Q: A loop lysine stands beside a hydrophobic patch on this target, the putative SOS mutagenesis protein UmuD from Prochlorococcus.

The target sequence is: MKIPLLSDSVSAGFPSPADDYAEENIDLNEHLISNPFSTFFLRVKGDSMINSGIKDKDLIIVDKSLTAKPGNIIIAMIDGEFTIKRLSIKNNELYLKAENHKYPDFSFRNHIDIQIWGVVIYSIHSYL

The starting nanobody is: EVKLVESGGGLVQPGGSLRLSCAASGSISSLKNVGWYRQTPGKQRDLVADIASNGIIDYGDSVKGRFTISRDNTKNTVYLQMNSLKPEDTAVYYCYGISEYYRLYWGQGTQVTVSS

Folding the sequences together gives this model.
Amino acid sequence: MKIPLLSDSVSAGFPSPADDYAEENIDLNEHLISNPFSTFFLRVKGDSMINSGIKDKDLIIVDKSLTAKPGNIIIAMIDGEFTIKRLSIKNNELYLKAENHKYPDFSFRNHIDIQIWGVVIYSIHSYL
Amino acid sequence: EVKLVESGGGLVQPGGSLRLSCAASGSISSLKNVGWYRQTPGKQRDLVADIASNGIIDYGDSVKGRFTISRDNTKNTVYLQMNSLKPEDTAVYYCYGISEYYRLYWGQGTQVTVSS
């Protein structure tokens, strides 16, 4: 299902019939998702990533085919449980960072069964 | 263990070019990521370019279109071609690699200075 994407900023002013307000019709799944067979939606529980703008009950889009890099937000399996973290560098080493000071970070050195399950590419927050 | 050694840094005028090389003592084909970070005094290291084992390349926003990363697995070497250099590109450039077990390897760094 394609929905118009307007070429101009919504906050910028008054409607105009001129061609400089050209539209593109997009399907959001096609627009956001490069690898549909490796991409999943997950519901966020809790606020461990609040400082990255991911809130409790958000819908996140996760791609399992991507190779995680420093700076990426990822889904990790740690000791048999899924968690959301940022792959980060500290003291010249990789670690999994919570984006909330109330929550623990994890070192790869101390957890031999850490696996990165997928890379978070979008989050969707509902205001209604 | 992988040991990384950078070369090719130096002084260059604005608009000039440099090519950095990073020689590895182990096989770079076994690393899930190889690439370059840079650091100016008092700041965190920033991504310059990364190439994943599946061939996907990523660039920092400020260098996109000017820098090109490549690798030669037979020579165990990662390259950074830096064109259209600007004074803000002045930094220590670090080669890095990430193993399959998320172990992070760094080179010692090579200085790049862009000054008229």

How do they meet?

A: Every structure and binding outcome here is computed rather than measured. Numbering is sequential along each chain, with no antibody scheme. In the binder's CDR2, Asp50 and Asp58 meet target Lys69, and Ala52 touches target Thr67. CDR3 residues Ile98, Tyr102 and Leu104 surround target Leu94, while framework Tyr37 and Trp106 lie against target Ile89.

Q: Is the first round, K32R+L104K, bad news for binding?

A: Yes, the prediction is far worse, with no reliable pose. Binder Lys32 only grazes target Thr67, but Leu104 rests against target Ile89, Glu93 and Leu94. A charge in that largely nonpolar spot is plausibly costly, though the mutations are not separated.

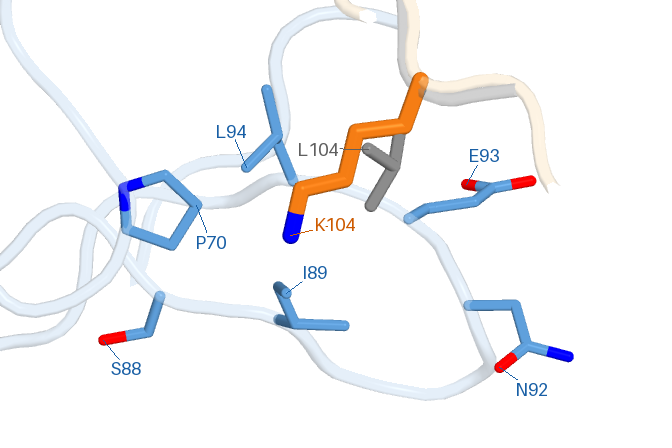
L104K laid onto the earlier pose near target Ile89 and Leu94, with the old side chain gray, the new orange and target residues blue. The close-ups each come from a single predicted structure, whose polar contacts are dashed; some don't hold up in repeat predictions, and the text doesn't count them.

Q: Does A52D+Y102F increase binding, decrease it or leave it unchanged?

A: Predicted binding increases, making this the best design so far. Binder Asp52 still touches target Thr67, and Phe102 keeps tyrosine's contacts with target Leu94, Phe108 and Ile116. Binder Lys32 gains a hydrogen bond to the target's Ala68 backbone. An acid near target Lys69 may help, but neither mutation earns sole credit.

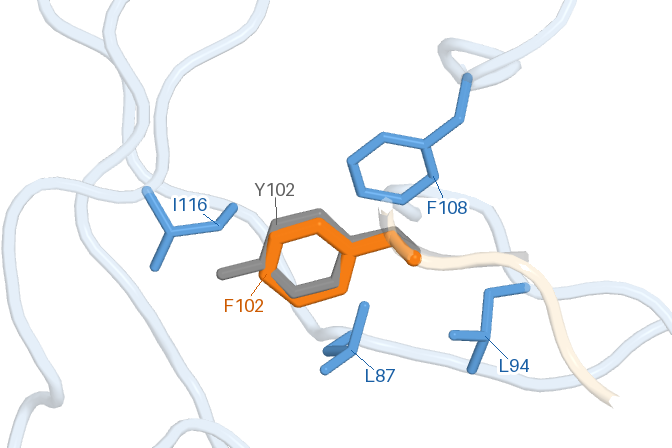
Y102F beside target Leu94, Phe108 and Ile116.

Q: How would you tag F102L+L104T: better, worse or tie?

A: Far worse in the prediction, without a dependable pose. The binder gives up a ring against target Phe108 and Ile116, and swaps a leucine against target Ile89 for smaller, polar threonine. Together, these probably leave the patch poorly covered.

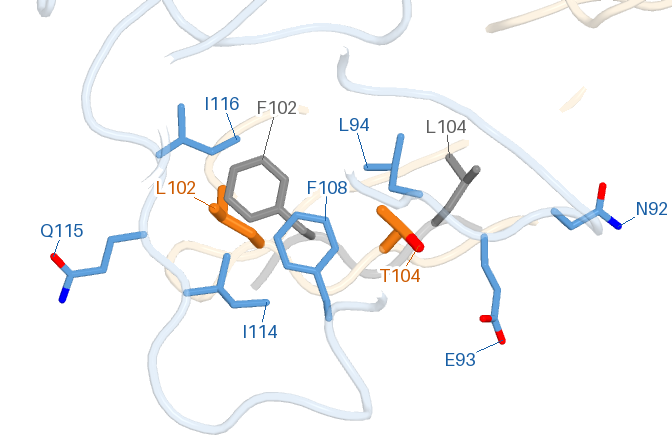
F102L+L104T near target Leu94, Phe108 and Ile116.

Q: Evaluate D52N+N54H: better binder, worse or equivalent?

A: A much worse predicted binder, whose placement is uncertain. Both original CDR2 residues sit by target Thr67, Asn54 only marginally. Losing the acid or accommodating histidine could be responsible.

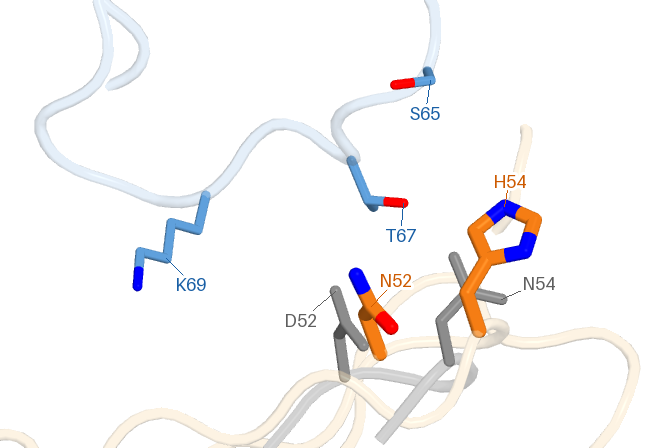
D52N+N54H near target Thr67 and Lys69.

Q: Does N33W favor or disfavor binding?

A: It favors predicted binding and is carried forward. In CDR1, Asn33 only brushes target Thr67, Ala68 and Lys69. Tryptophan lies against Thr67 and Lys69 and hydrogen-bonds to the backbone of Thr67 and Ala68, while binder Asp52 gains a hydrogen bond to Thr67. The closer fit apparently outweighs losing the binder's Lys32 hydrogen bond and Asp50 packing.

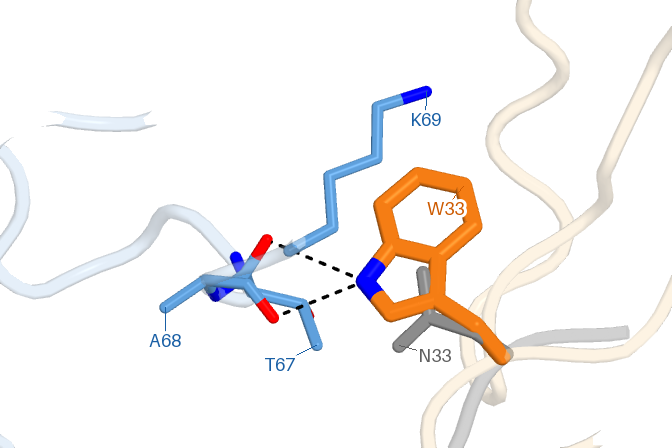
N33W beside target Thr67, Ala68 and Lys69.

Q: Is Y96V+I98M+F102Y expected to enhance or reduce affinity?

A: It is expected to enhance it, and becomes the best design so far. Binder position 96 has no lasting target contact either way. Met98 keeps target Leu94 but loses Pro70; Tyr102 keeps target Phe108 and Ile116 but loses Leu87 and Leu94. Binder Trp33 trades target Thr67 for Pro70, and Asp50 and Asp52 settle against target Lys69, though Asp52 loses its Thr67 hydrogen bond. This rearrangement may explain the gain, which cannot be assigned to one mutation.

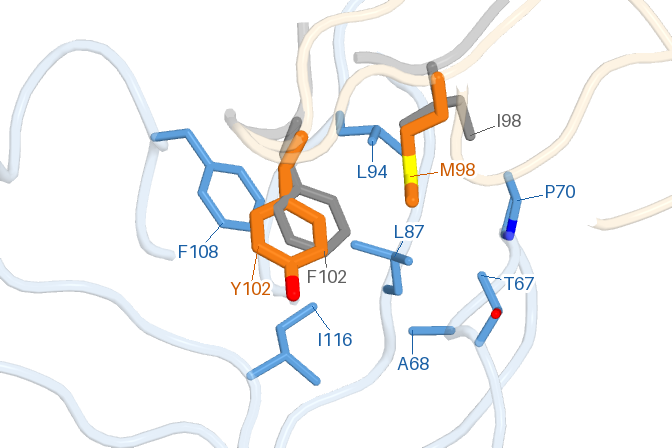
I98M+F102Y near target Pro70, Leu94, Phe108 and Ile116.

Q: Is I56N bad news?

A: No, it is predicted to be about neutral, and is not kept. Binder residue 56 hydrogen-bonds to target Lys69 through its backbone, which asparagine does too.

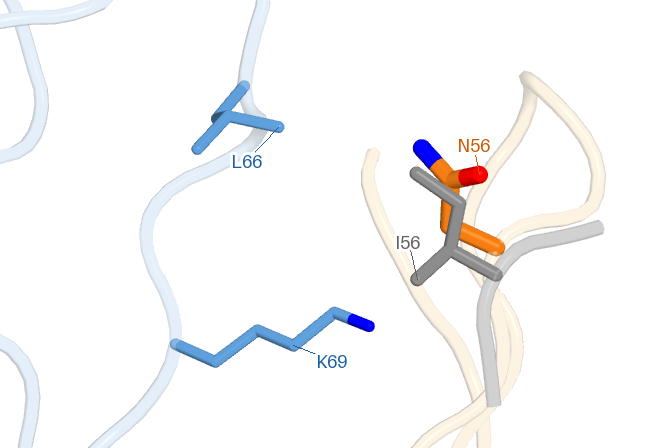
I56N near target Leu66 and Lys69.

Q: Classify binding after D50G+L104I: increased, decreased or unchanged?

A: Sharply decreased, by prediction. Glycine removes binder Asp50's packing and salt bridge with target Lys69, and binder Trp33 loses its hydrogen bond to target Ala68. Ile104 retains leucine's partners, so the missing acid is the likelier cause.

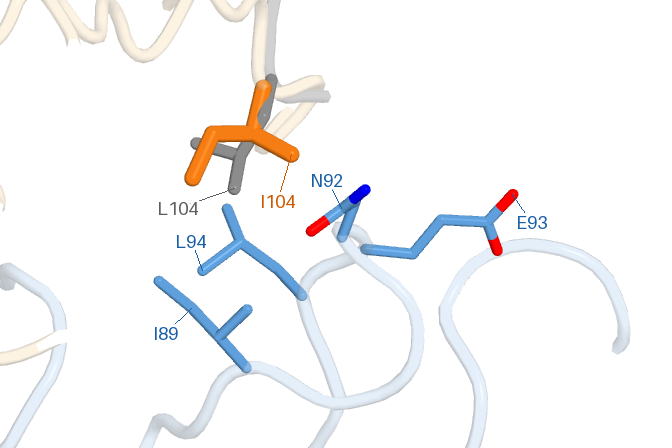
L104I beside target Ile89, Glu93 and Leu94.

Q: Better, worse or tie for K32S+D58Y+Y102V?

A: Much worse, as modelled. Binder Ser32 and Tyr58 only skim target Thr67 and Lys69, respectively. That lysine loses its salt bridges to binder positions 58 and 52 and its hydrogen bond to Ile56. Binder Val102 still reaches the hydrophobic patch, which points toward the disrupted lysine network.

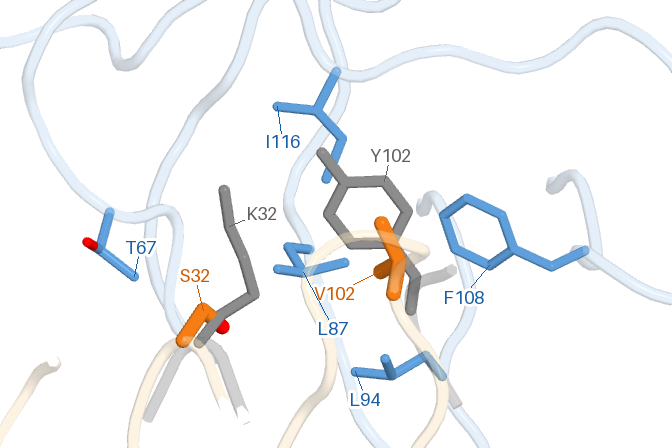
K32S+Y102V with target Thr67, Leu94, Phe108 and Ile116.

Q: Does I56W+Y102V make a better, worse or equivalent binder?

A: A worse one, computationally. Target Lys69 loses the backbone hydrogen bond from binder position 56 and the Asp52 salt bridge, and binder Lys32 stops packing against target Thr67. Val102 touches target Leu94, Phe108 and Ile116. Bulky tryptophan may distort CDR2, although valine could contribute.

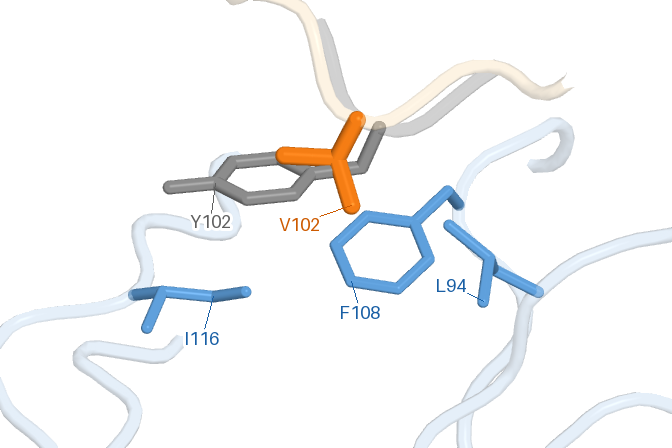
Y102V beside target Leu94, Phe108 and Ile116.

Q: Would D52L+L104F favor binding or disfavor it?

A: It strongly disfavors modelled binding, and no trustworthy pose emerges. Leucine cannot replace binder Asp52's salt bridge to target Lys69, and phenylalanine may crowd the space beside target Ile89 and Leu94.

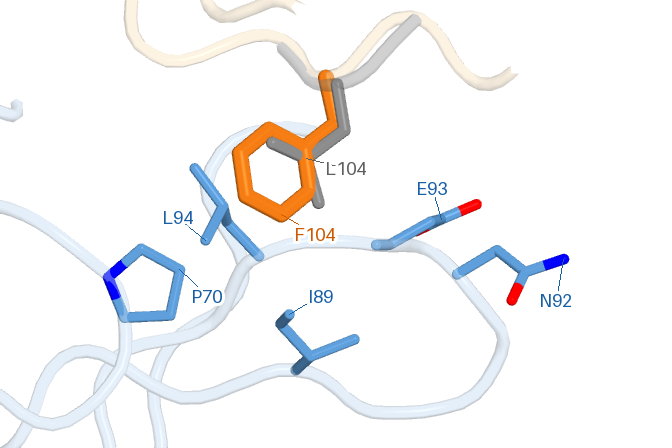
L104F near target Ile89, Glu93 and Leu94.

Q: Should K32R+Y102R+R103T enhance or reduce affinity?

A: It is expected to reduce it greatly. Binder Arg32 scarcely reaches target Thr67. Arg102 keeps target Phe108 and hydrogen-bonds to the Ile114 backbone, but loses Ile116. Thr103 removes a like charge near target Arg109. Poorer packing may outweigh those polar gains.

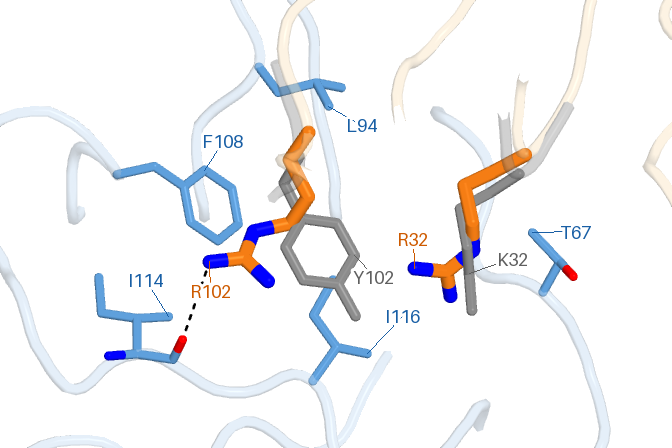
K32R+Y102R with target Thr67, Phe108, Ile114 and Ile116.

Q: Is K32L+D50Y+L104K bad news for binding?

A: Yes, the prediction is far worse and gives no credible pose. The binder loses an acid paired with target Lys69, alters a contact with target Thr67 and again puts lysine in a hydrophobic position. Any of these could hurt.

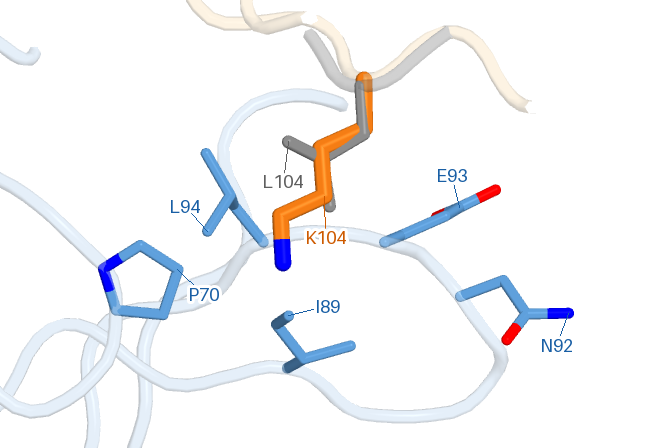
L104K laid onto the earlier pose near target Ile89, Glu93 and Leu94.

Q: With Y102R+R103K+L104I, does binding rise, fall or hold?

A: Predicted binding falls steeply. Binder Ile104 keeps target Leu94 but loses Ile89 and Glu93, and binder Asp52 loses its salt bridge. Lys103 makes no lasting contact. Arg102 still meets target Phe108 and Ile116, though its charge probably suits them poorly.

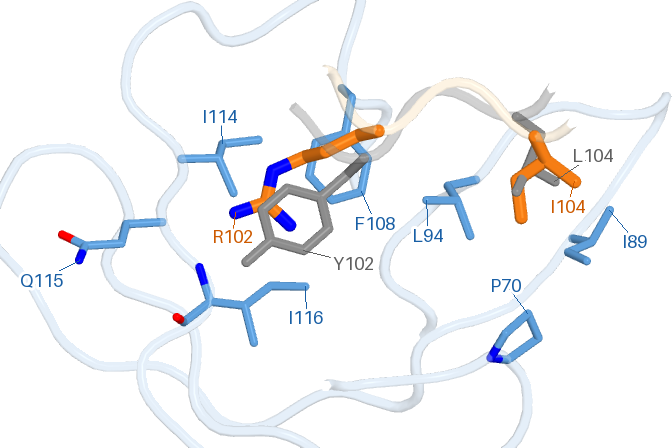
Y102R+L104I near target Ile89, Leu94, Phe108 and Ile116.

Q: Which tag fits I57L+R103K: better, worse or tie?

A: Roughly a predicted tie, so neither is kept. Binder Ile57 only grazes target Lys69, and Arg103 sits near target Arg109. Neither replacement holds a contact, suggesting that these encounters matter little.

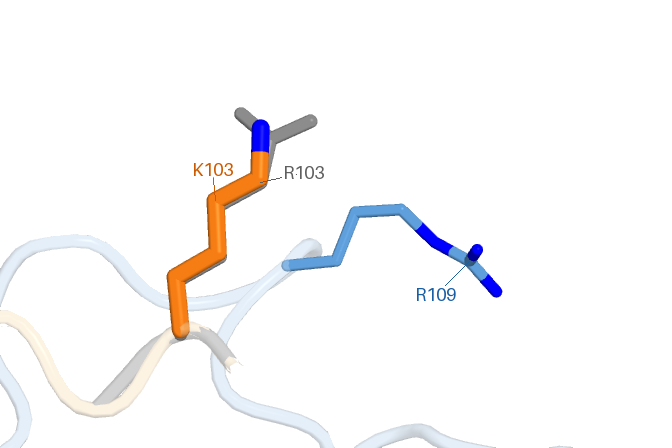
R103K near target Arg109.

Q: Evaluate D52E+M98I: better, worse or equivalent?

A: A far worse predicted binder. Its Glu52 hydrogen-bonds to target Thr67 but leaves Lys69, while Ile98 regains target Pro70. The binder's Trp33 and Ile56 hydrogen bonds and Asp50 packing disappear. The longer acid may unsettle this network, but the mutations are not separated.

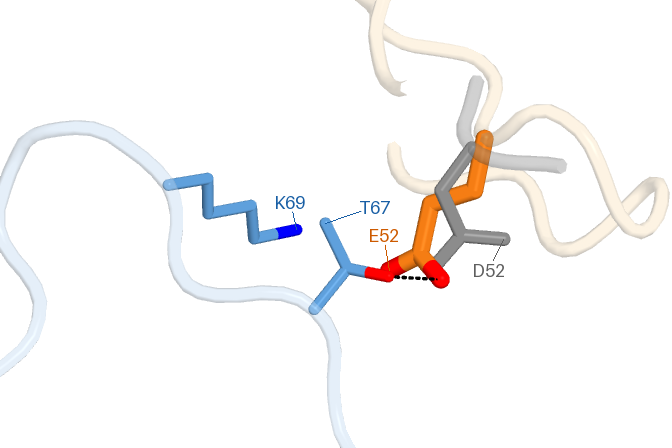
D52E beside target Thr67 and Lys69.

Q: Which design is best overall?

A: The one from round six, carrying N33W+A52D+Y96V+I98M. It is predicted to be far better than the start, with a confidently modelled interface.

Its sequence is: EVKLVESGGGLVQPGGSLRLSCAASGSISSLKWVGWYRQTPGKQRDLVADIDSNGIIDYGDSVKGRFTISRDNTKNTVYLQMNSLKPEDTAVYYCVGMSEYYRLYWGQGTQVTVSS

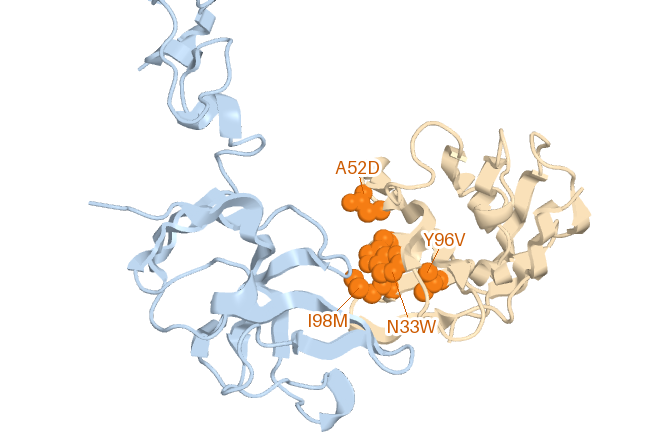
The final complex, with the target pale blue, the binder pale orange and side chains that differ from the start as orange spheres.

Q: What does this target want from a binder?

A: The predictions favor surrounding target Lys69 with aspartates at binder positions 50, 52 and 58, plus a backbone hydrogen bond from position 56. Binder Trp33, the only improvement isolated in a round, covers the same loop.

On the hydrophobic patch, they favor binder Leu104 against target Ile89 and Leu94, a nonpolar residue such as methionine at 98, and tyrosine or phenylalanine at 102 against target Phe108 and Ile116. Framework Tyr37 and Trp106 hold the edge at target Ile89 and Asn92.

Judging from combined mutations, they disfavor removing the CDR2 acids, lengthening Asp52, adding bulk at 56, placing positive charge at 102 or 104, and reshaping Leu104.